Side-chain changes in an antibody Fv against ribosome-binding factor A

The site on Peptoniphilaceae ribosome-binding factor A posed a problem of mixed chemistry. A loop crowded with charges of both signs, with a proline in their midst, lay beside a helical surface where a phenylalanine sat among polar residues. An antibody covering it had to find partners for polar groups that would lose their water, while also fitting the small nonpolar patches.

Target sequence: MNSKRTQQISEEVRRAISDVIQNKLKDPRVPDIVSVSRVDVTNDLSFAKVYISFFTNEVEEAMQGINSSKGFIKKELSRMIKLRAMPELIFIHDDSIERGLEMNRLINEVNHGNRRDS

Starting Fv: VH: QVQLQQSGPRLVRPSQTLSLTCAISGDSVSSGSVTWSWIRQSPSRGLEWLGRTSYGTRWKDDYAVSVKSRITVNPDTSRNQFTLQLNSVTPEDTALYYCARIEKNGGDAGFQFHYWGQGTLVTVSS VL: QSALTQPASVSGSPGQSITISCTGTSSGDDELLTISWYQQHPDKAPKVLLYEVSKRASGVSSRFSGSKSGNTASLTISGLQAEDQADYHCSSFNHVELWVFGGGTKLTVL

All structures and binding changes described here were computed predictions, and none was measured. Antibody residues are marked VH or VL and numbered sequentially along each chain, and each mutant was built on the best design so far.

The first mutant changed VL Val96 to Tyr in CDR-L3, where the valine had no consistent contact with the target. With this change, the complex was predicted to be more stable, and the tyrosine was kept. It lay against target Phe72, Lys75 and Glu76 and hydrogen-bonded to Glu76, although VL Phe93 lost contact with target Pro28. The longer side chain probably reached a helix that valine could not, offering a ring for packing and a hydroxyl for the carboxylate.

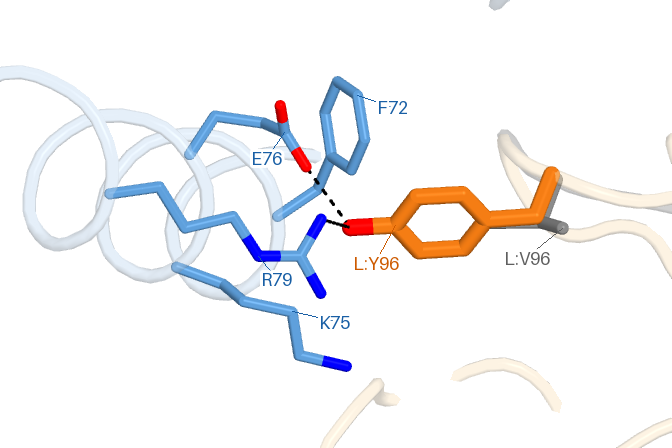
VL Val96 to Tyr, with the old side chain in gray, the new one in orange, and target Phe72, Lys75, Glu76 and Arg79 in blue. Dashes in these pictures mark polar contacts in a single prediction; a bond that most other predictions lack is treated as absent in the text.

In CDR-H2, VH Thr57 was changed to Val. The threonine touched target Ile33 and hydrogen-bonded through its backbone to Asp32. Predicted binding went down, so threonine stayed. Valine kept both contacts and also rested against Asp32. Elsewhere, VL Asp30 gained a bond to the backbone of target Gly71, while VH Lys104 and Asn105 lost touch with target Pro28 and Glu58, respectively. A hydroxyl may suit the neighborhood of an aspartate better than a methyl group does.

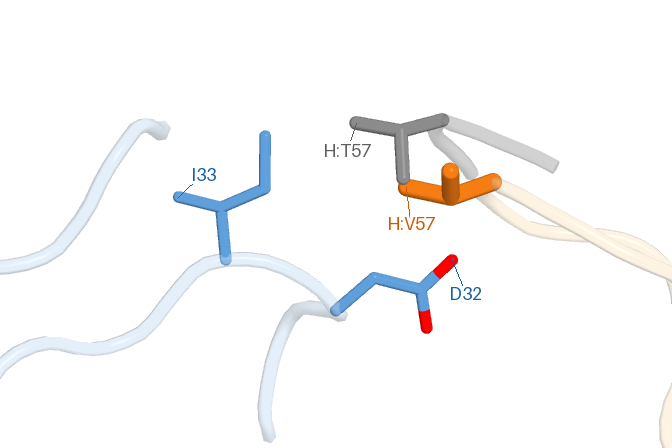
VH Thr57 to Val, with target Asp32 and Ile33.

The next mutant changed VL Leu98 to Trp, replacing a CDR-L3 residue that leaned on target Lys26. Computed binding was far below that of the best design so far, and the change was dropped. No reliable bound arrangement emerged, so the explanation that the indole was too bulky remained a guess.

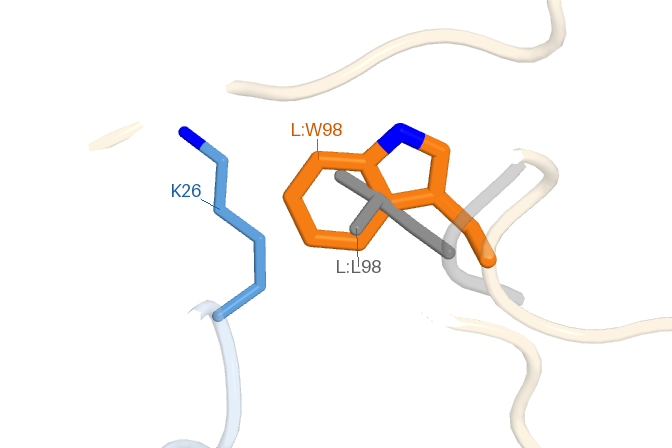
VL Leu98 to Trp, with target Lys26.

Also in CDR-L3, VL His95 was changed to Asn. The histidine touched target Leu25, Lys26, Asp27 and Phe72, and hydrogen-bonded to Ser69 and the Lys26 backbone. The change was predicted to be stabilizing and was carried forward. Asparagine packed less widely, but kept those bonds and the Phe72 contact and added a bond to the Asp27 backbone. VH Thr57 also engaged target Asp32 more fully as VH Gly56 released it, and VL Phe93 regained target Pro28. The compact amide appeared to match the loop's backbone well in this setting.

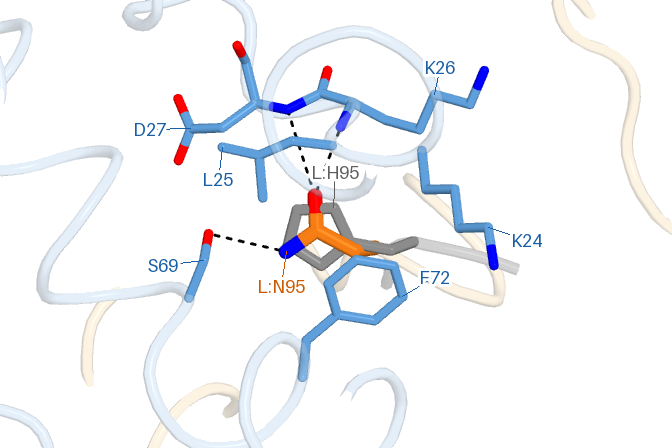
VL His95 to Asn, with target Lys24 through Asp27, Ser69 and Phe72.

In CDR-H3, VH Asn105, which touched target Glu58, was changed to Tyr. The modelled complex was about as stable as before, and asparagine stayed. Tyrosine reached target Arg29 as well as Glu58, but the salt bridge from VL Glu52 to that arginine disappeared. The gain and loss may have cancelled.

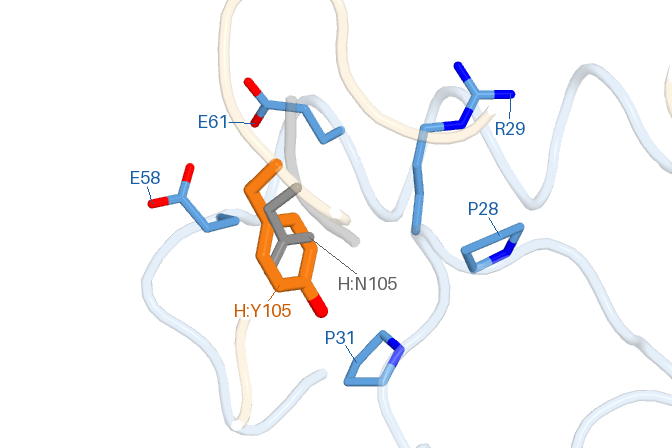
VH Asn105 to Tyr, with target Pro28, Arg29, Pro31, Glu58 and Glu61.

Another CDR-H3 mutant changed VH Phe111 to Tyr, where the ring lay against target Pro28 and Arg29. Predicted binding fell, and the change was set aside. Tyrosine touched the same residues, while VH Thr57 lost some of its hold on target Asp32. The local contacts did not explain the decline, though the added hydroxyl may have been awkward to accommodate.

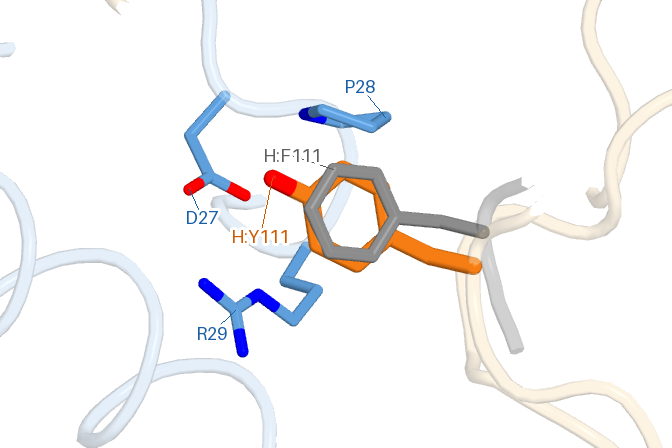
VH Phe111 to Tyr, with target Asp27, Pro28 and Arg29.

VH Ser54, a CDR-H2 residue with no lasting target contact, was changed to Tyr. Computed binding was roughly level with the best design so far, so serine remained. The new ring and VH Thr35 both met target Pro28. However, VH Thr57 and Asp62 lost their packing against target Ile33 and Lys26, respectively, and the VL Glu52 salt bridge was lost. The ring seemed to trade existing contacts for new ones.

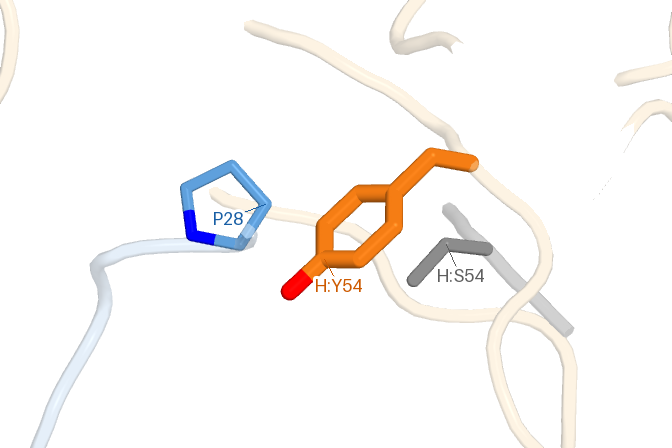
VH Ser54 to Tyr, with target Pro28.

Back in CDR-L3, VL Phe93 was changed to Glu. Its ring had covered target Lys26, Asp27 and Pro28. The predicted effect was strongly destabilizing, and phenylalanine was retained. The mutant could not be placed on the target with confidence. Removing the ring and bringing a negative charge near Asp27 were both plausible costs.

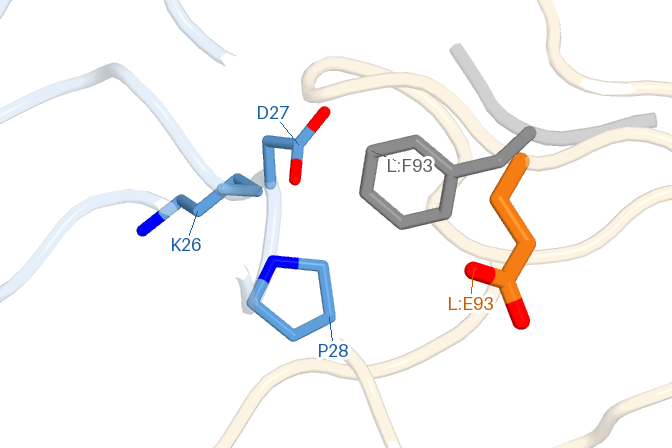
VL Phe93 to Glu, laid onto the earlier design's pose, with target Lys26, Asp27 and Pro28.

The following mutant changed VL Phe93 to Asn, putting a neutral amide over the same stretch of loop. With asparagine there, the complex was expected to be far less stable, and the change was discarded. Again no dependable structure resulted. Since a neutral replacement also fared poorly, loss of the broad nonpolar ring was the likelier common cause.

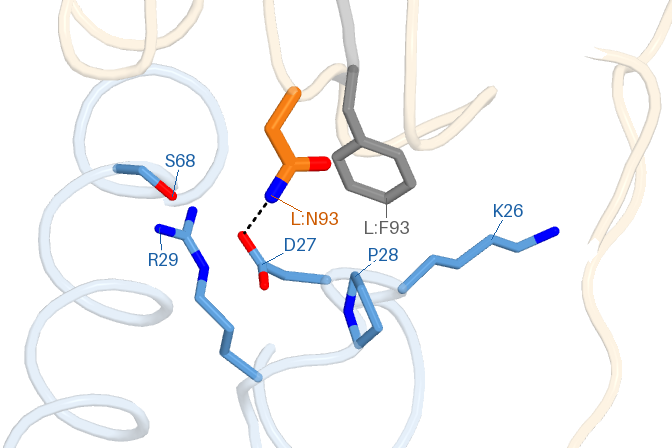
VL Phe93 to Asn, with target Lys26 through Arg29 and Ser68.

VL Asn95 was then changed to Ile. The asparagine touched target Phe72 and bonded to Ser69 and the backbones of Lys26 and Asp27. Predicted binding went down sharply, so asparagine stayed. The bound geometry was too uncertain to read, but isoleucine's branched hydrocarbon side chain cannot form hydrogen bonds and probably left those polar groups without a partner.

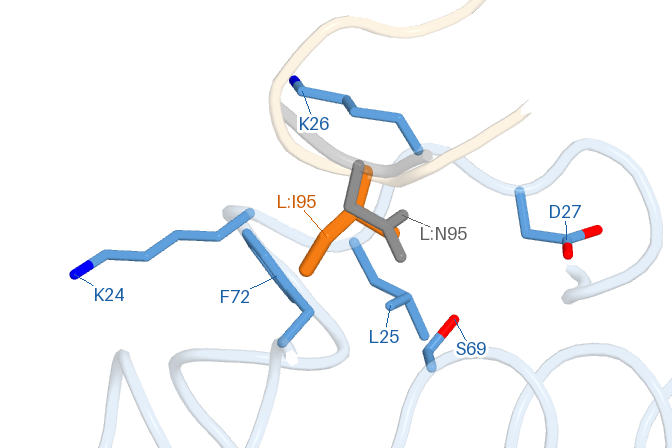
VL Asn95 to Ile, laid onto the earlier design's pose, with target Lys24 through Asp27, Ser69 and Phe72.

Within that same hydrogen-bond network, VL Asn95 was changed to Asp. Computed binding was far weaker than for the best design so far, and the change was not kept. Aspartate showed the same local contacts, though VH Thr57 loosened its grip on target Asp32. The likely trouble was a partly buried negative charge near target Asp27, together with loss of the amide's hydrogen-bond donor. Similar shapes and contacts can conceal very different chemistry.

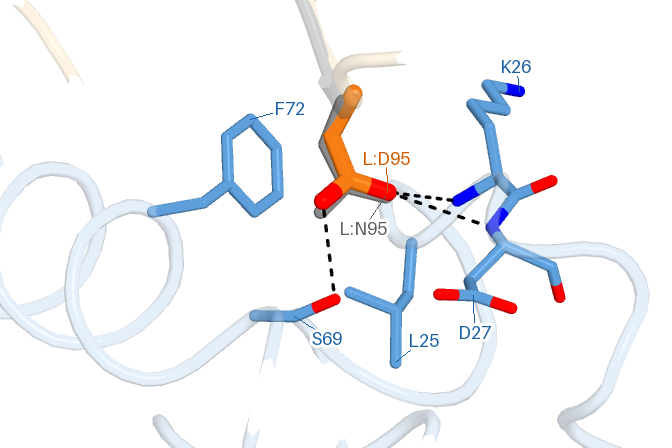
VL Asn95 to Asp, with target Leu25, Lys26, Asp27, Ser69 and Phe72.

A double mutant combined VH Thr35 to Val, in CDR-H1, with VH Asn105 to Tyr. The threonine had no regular target contact, and the asparagine touched target Glu58. The pair was predicted to stabilize binding, and both changes were kept. Valine just grazed target Pro28, while tyrosine spread across Arg29, Glu58 and Glu61, this time without costing the VL Glu52 salt bridge. Tyrosine alone had made little difference, which suggested that valine mattered, either by itself or in partnership. Valine was never tried alone.

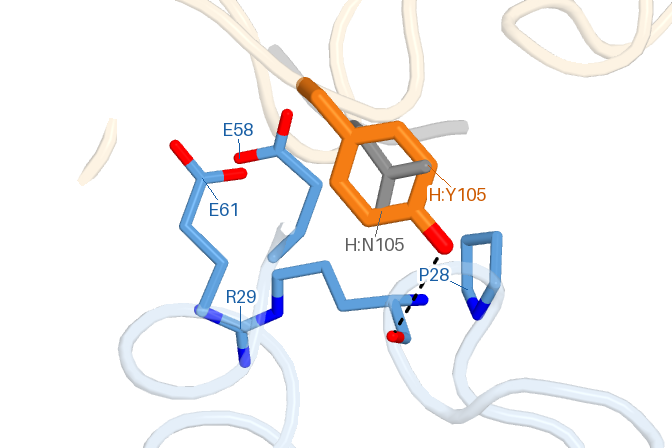
VH Asn105 to Tyr in the double mutant, with target Pro28, Arg29, Glu58 and Glu61.

On this background, VL Asn95 was changed back to His. The asparagine now touched target Leu25 and Phe72, alongside its bonds to Ser69 and the loop backbone. The complex was predicted to be about as stable as before, and asparagine remained. Histidine gave up the bond to the Asp27 backbone but added packing against Lys26 and Asp27. Target Pro28 gained contact with VH Val35 and lost it with VL Phe93, among other shifts. Asparagine's earlier advantage therefore seemed to depend on its surroundings.

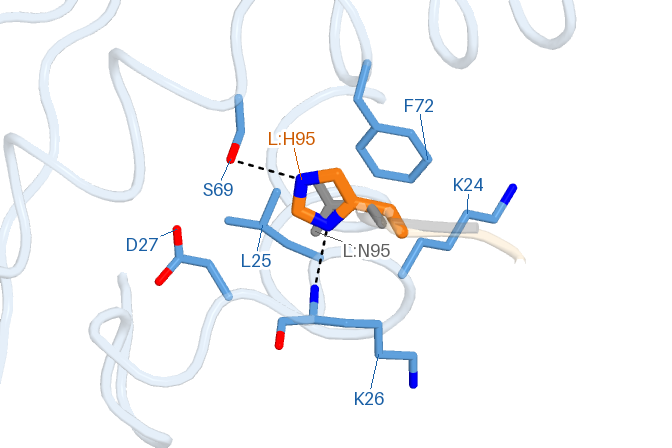
VL Asn95 to His, with target Lys24 through Asp27, Ser69 and Phe72.

VH Phe111, at this point touching target Asp27, Pro28 and Arg29, was changed to Leu. Predicted binding went up, and leucine was adopted. It kept the Pro28 and Arg29 contacts, and VH Val35 settled against target Pro28. Together with the decline for tyrosine, this suggested a tight space in which a smaller hydrophobic residue let its neighbors close around the proline.

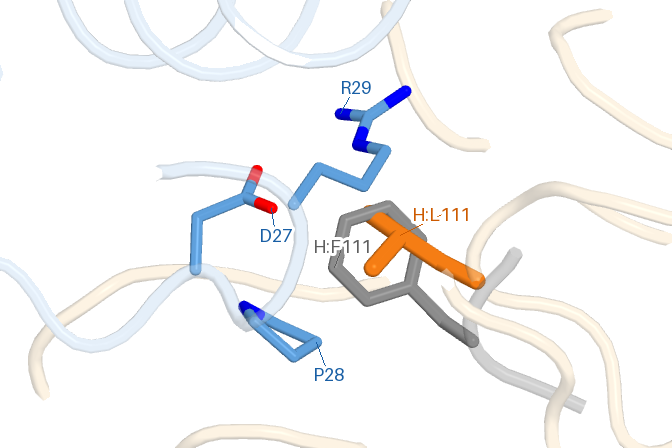
VH Phe111 to Leu, with target Asp27, Pro28 and Arg29.

That mutant was the best overall, carrying VH Val35, Tyr105 and Leu111 with VL Asn95 and Tyr96. It was predicted to bind far better than the start, with a confidently modelled interface.

Final Fv: VH: QVQLQQSGPRLVRPSQTLSLTCAISGDSVSSGSVVWSWIRQSPSRGLEWLGRTSYGTRWKDDYAVSVKSRITVNPDTSRNQFTLQLNSVTPEDTALYYCARIEKYGGDAGLQFHYWGQGTLVTVSS VL: QSALTQPASVSGSPGQSITISCTGTSSGDDELLTISWYQQHPDKAPKVLLYEVSKRASGVSSRFSGSKSGNTASLTISGLQAEDQADYHCSSFNNYELWVFGGGTKLTVL

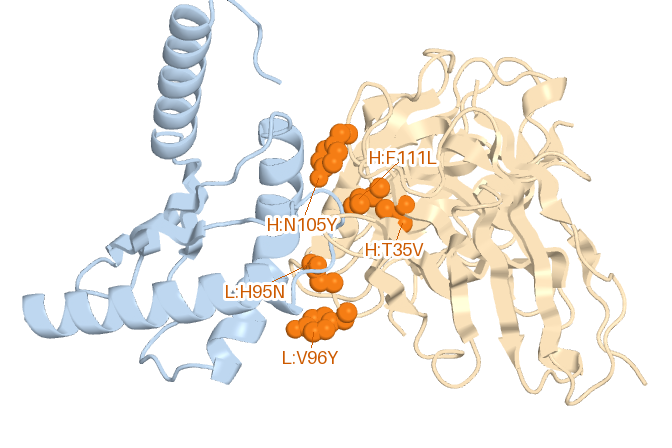
The whole final complex, with the target in pale blue, the antibody in pale orange, and side chains that differ from the start as orange spheres.

The predictions favored a binder that surrounded the target loop from Lys26 to Arg29 with well-sized nonpolar side chains: phenylalanine at VL 93 and leucines at VL 98 and VH 111. Valine at VH 35 was favored together with tyrosine at VH 105. VL 95 called for a neutral hydrogen-bond donor, asparagine or histidine, and VL 96 for a tyrosine reaching the helix at target Phe72 and Glu76. Around these, the best design kept VH Thr57 beside target Asp32, and salt bridges from VH Lys60, VH Asp62 and VL Glu52 to target Asp32, Lys26 and Arg29, respectively. The predictions weighed most heavily against smaller polar residues at VL 93, a hydrocarbon or acid at VL 95, and tryptophan at VL 98. They also disfavored valine at VH 57 and tyrosine at VH 111, and gave no reward for added rings whose contacts came at the expense of a salt bridge.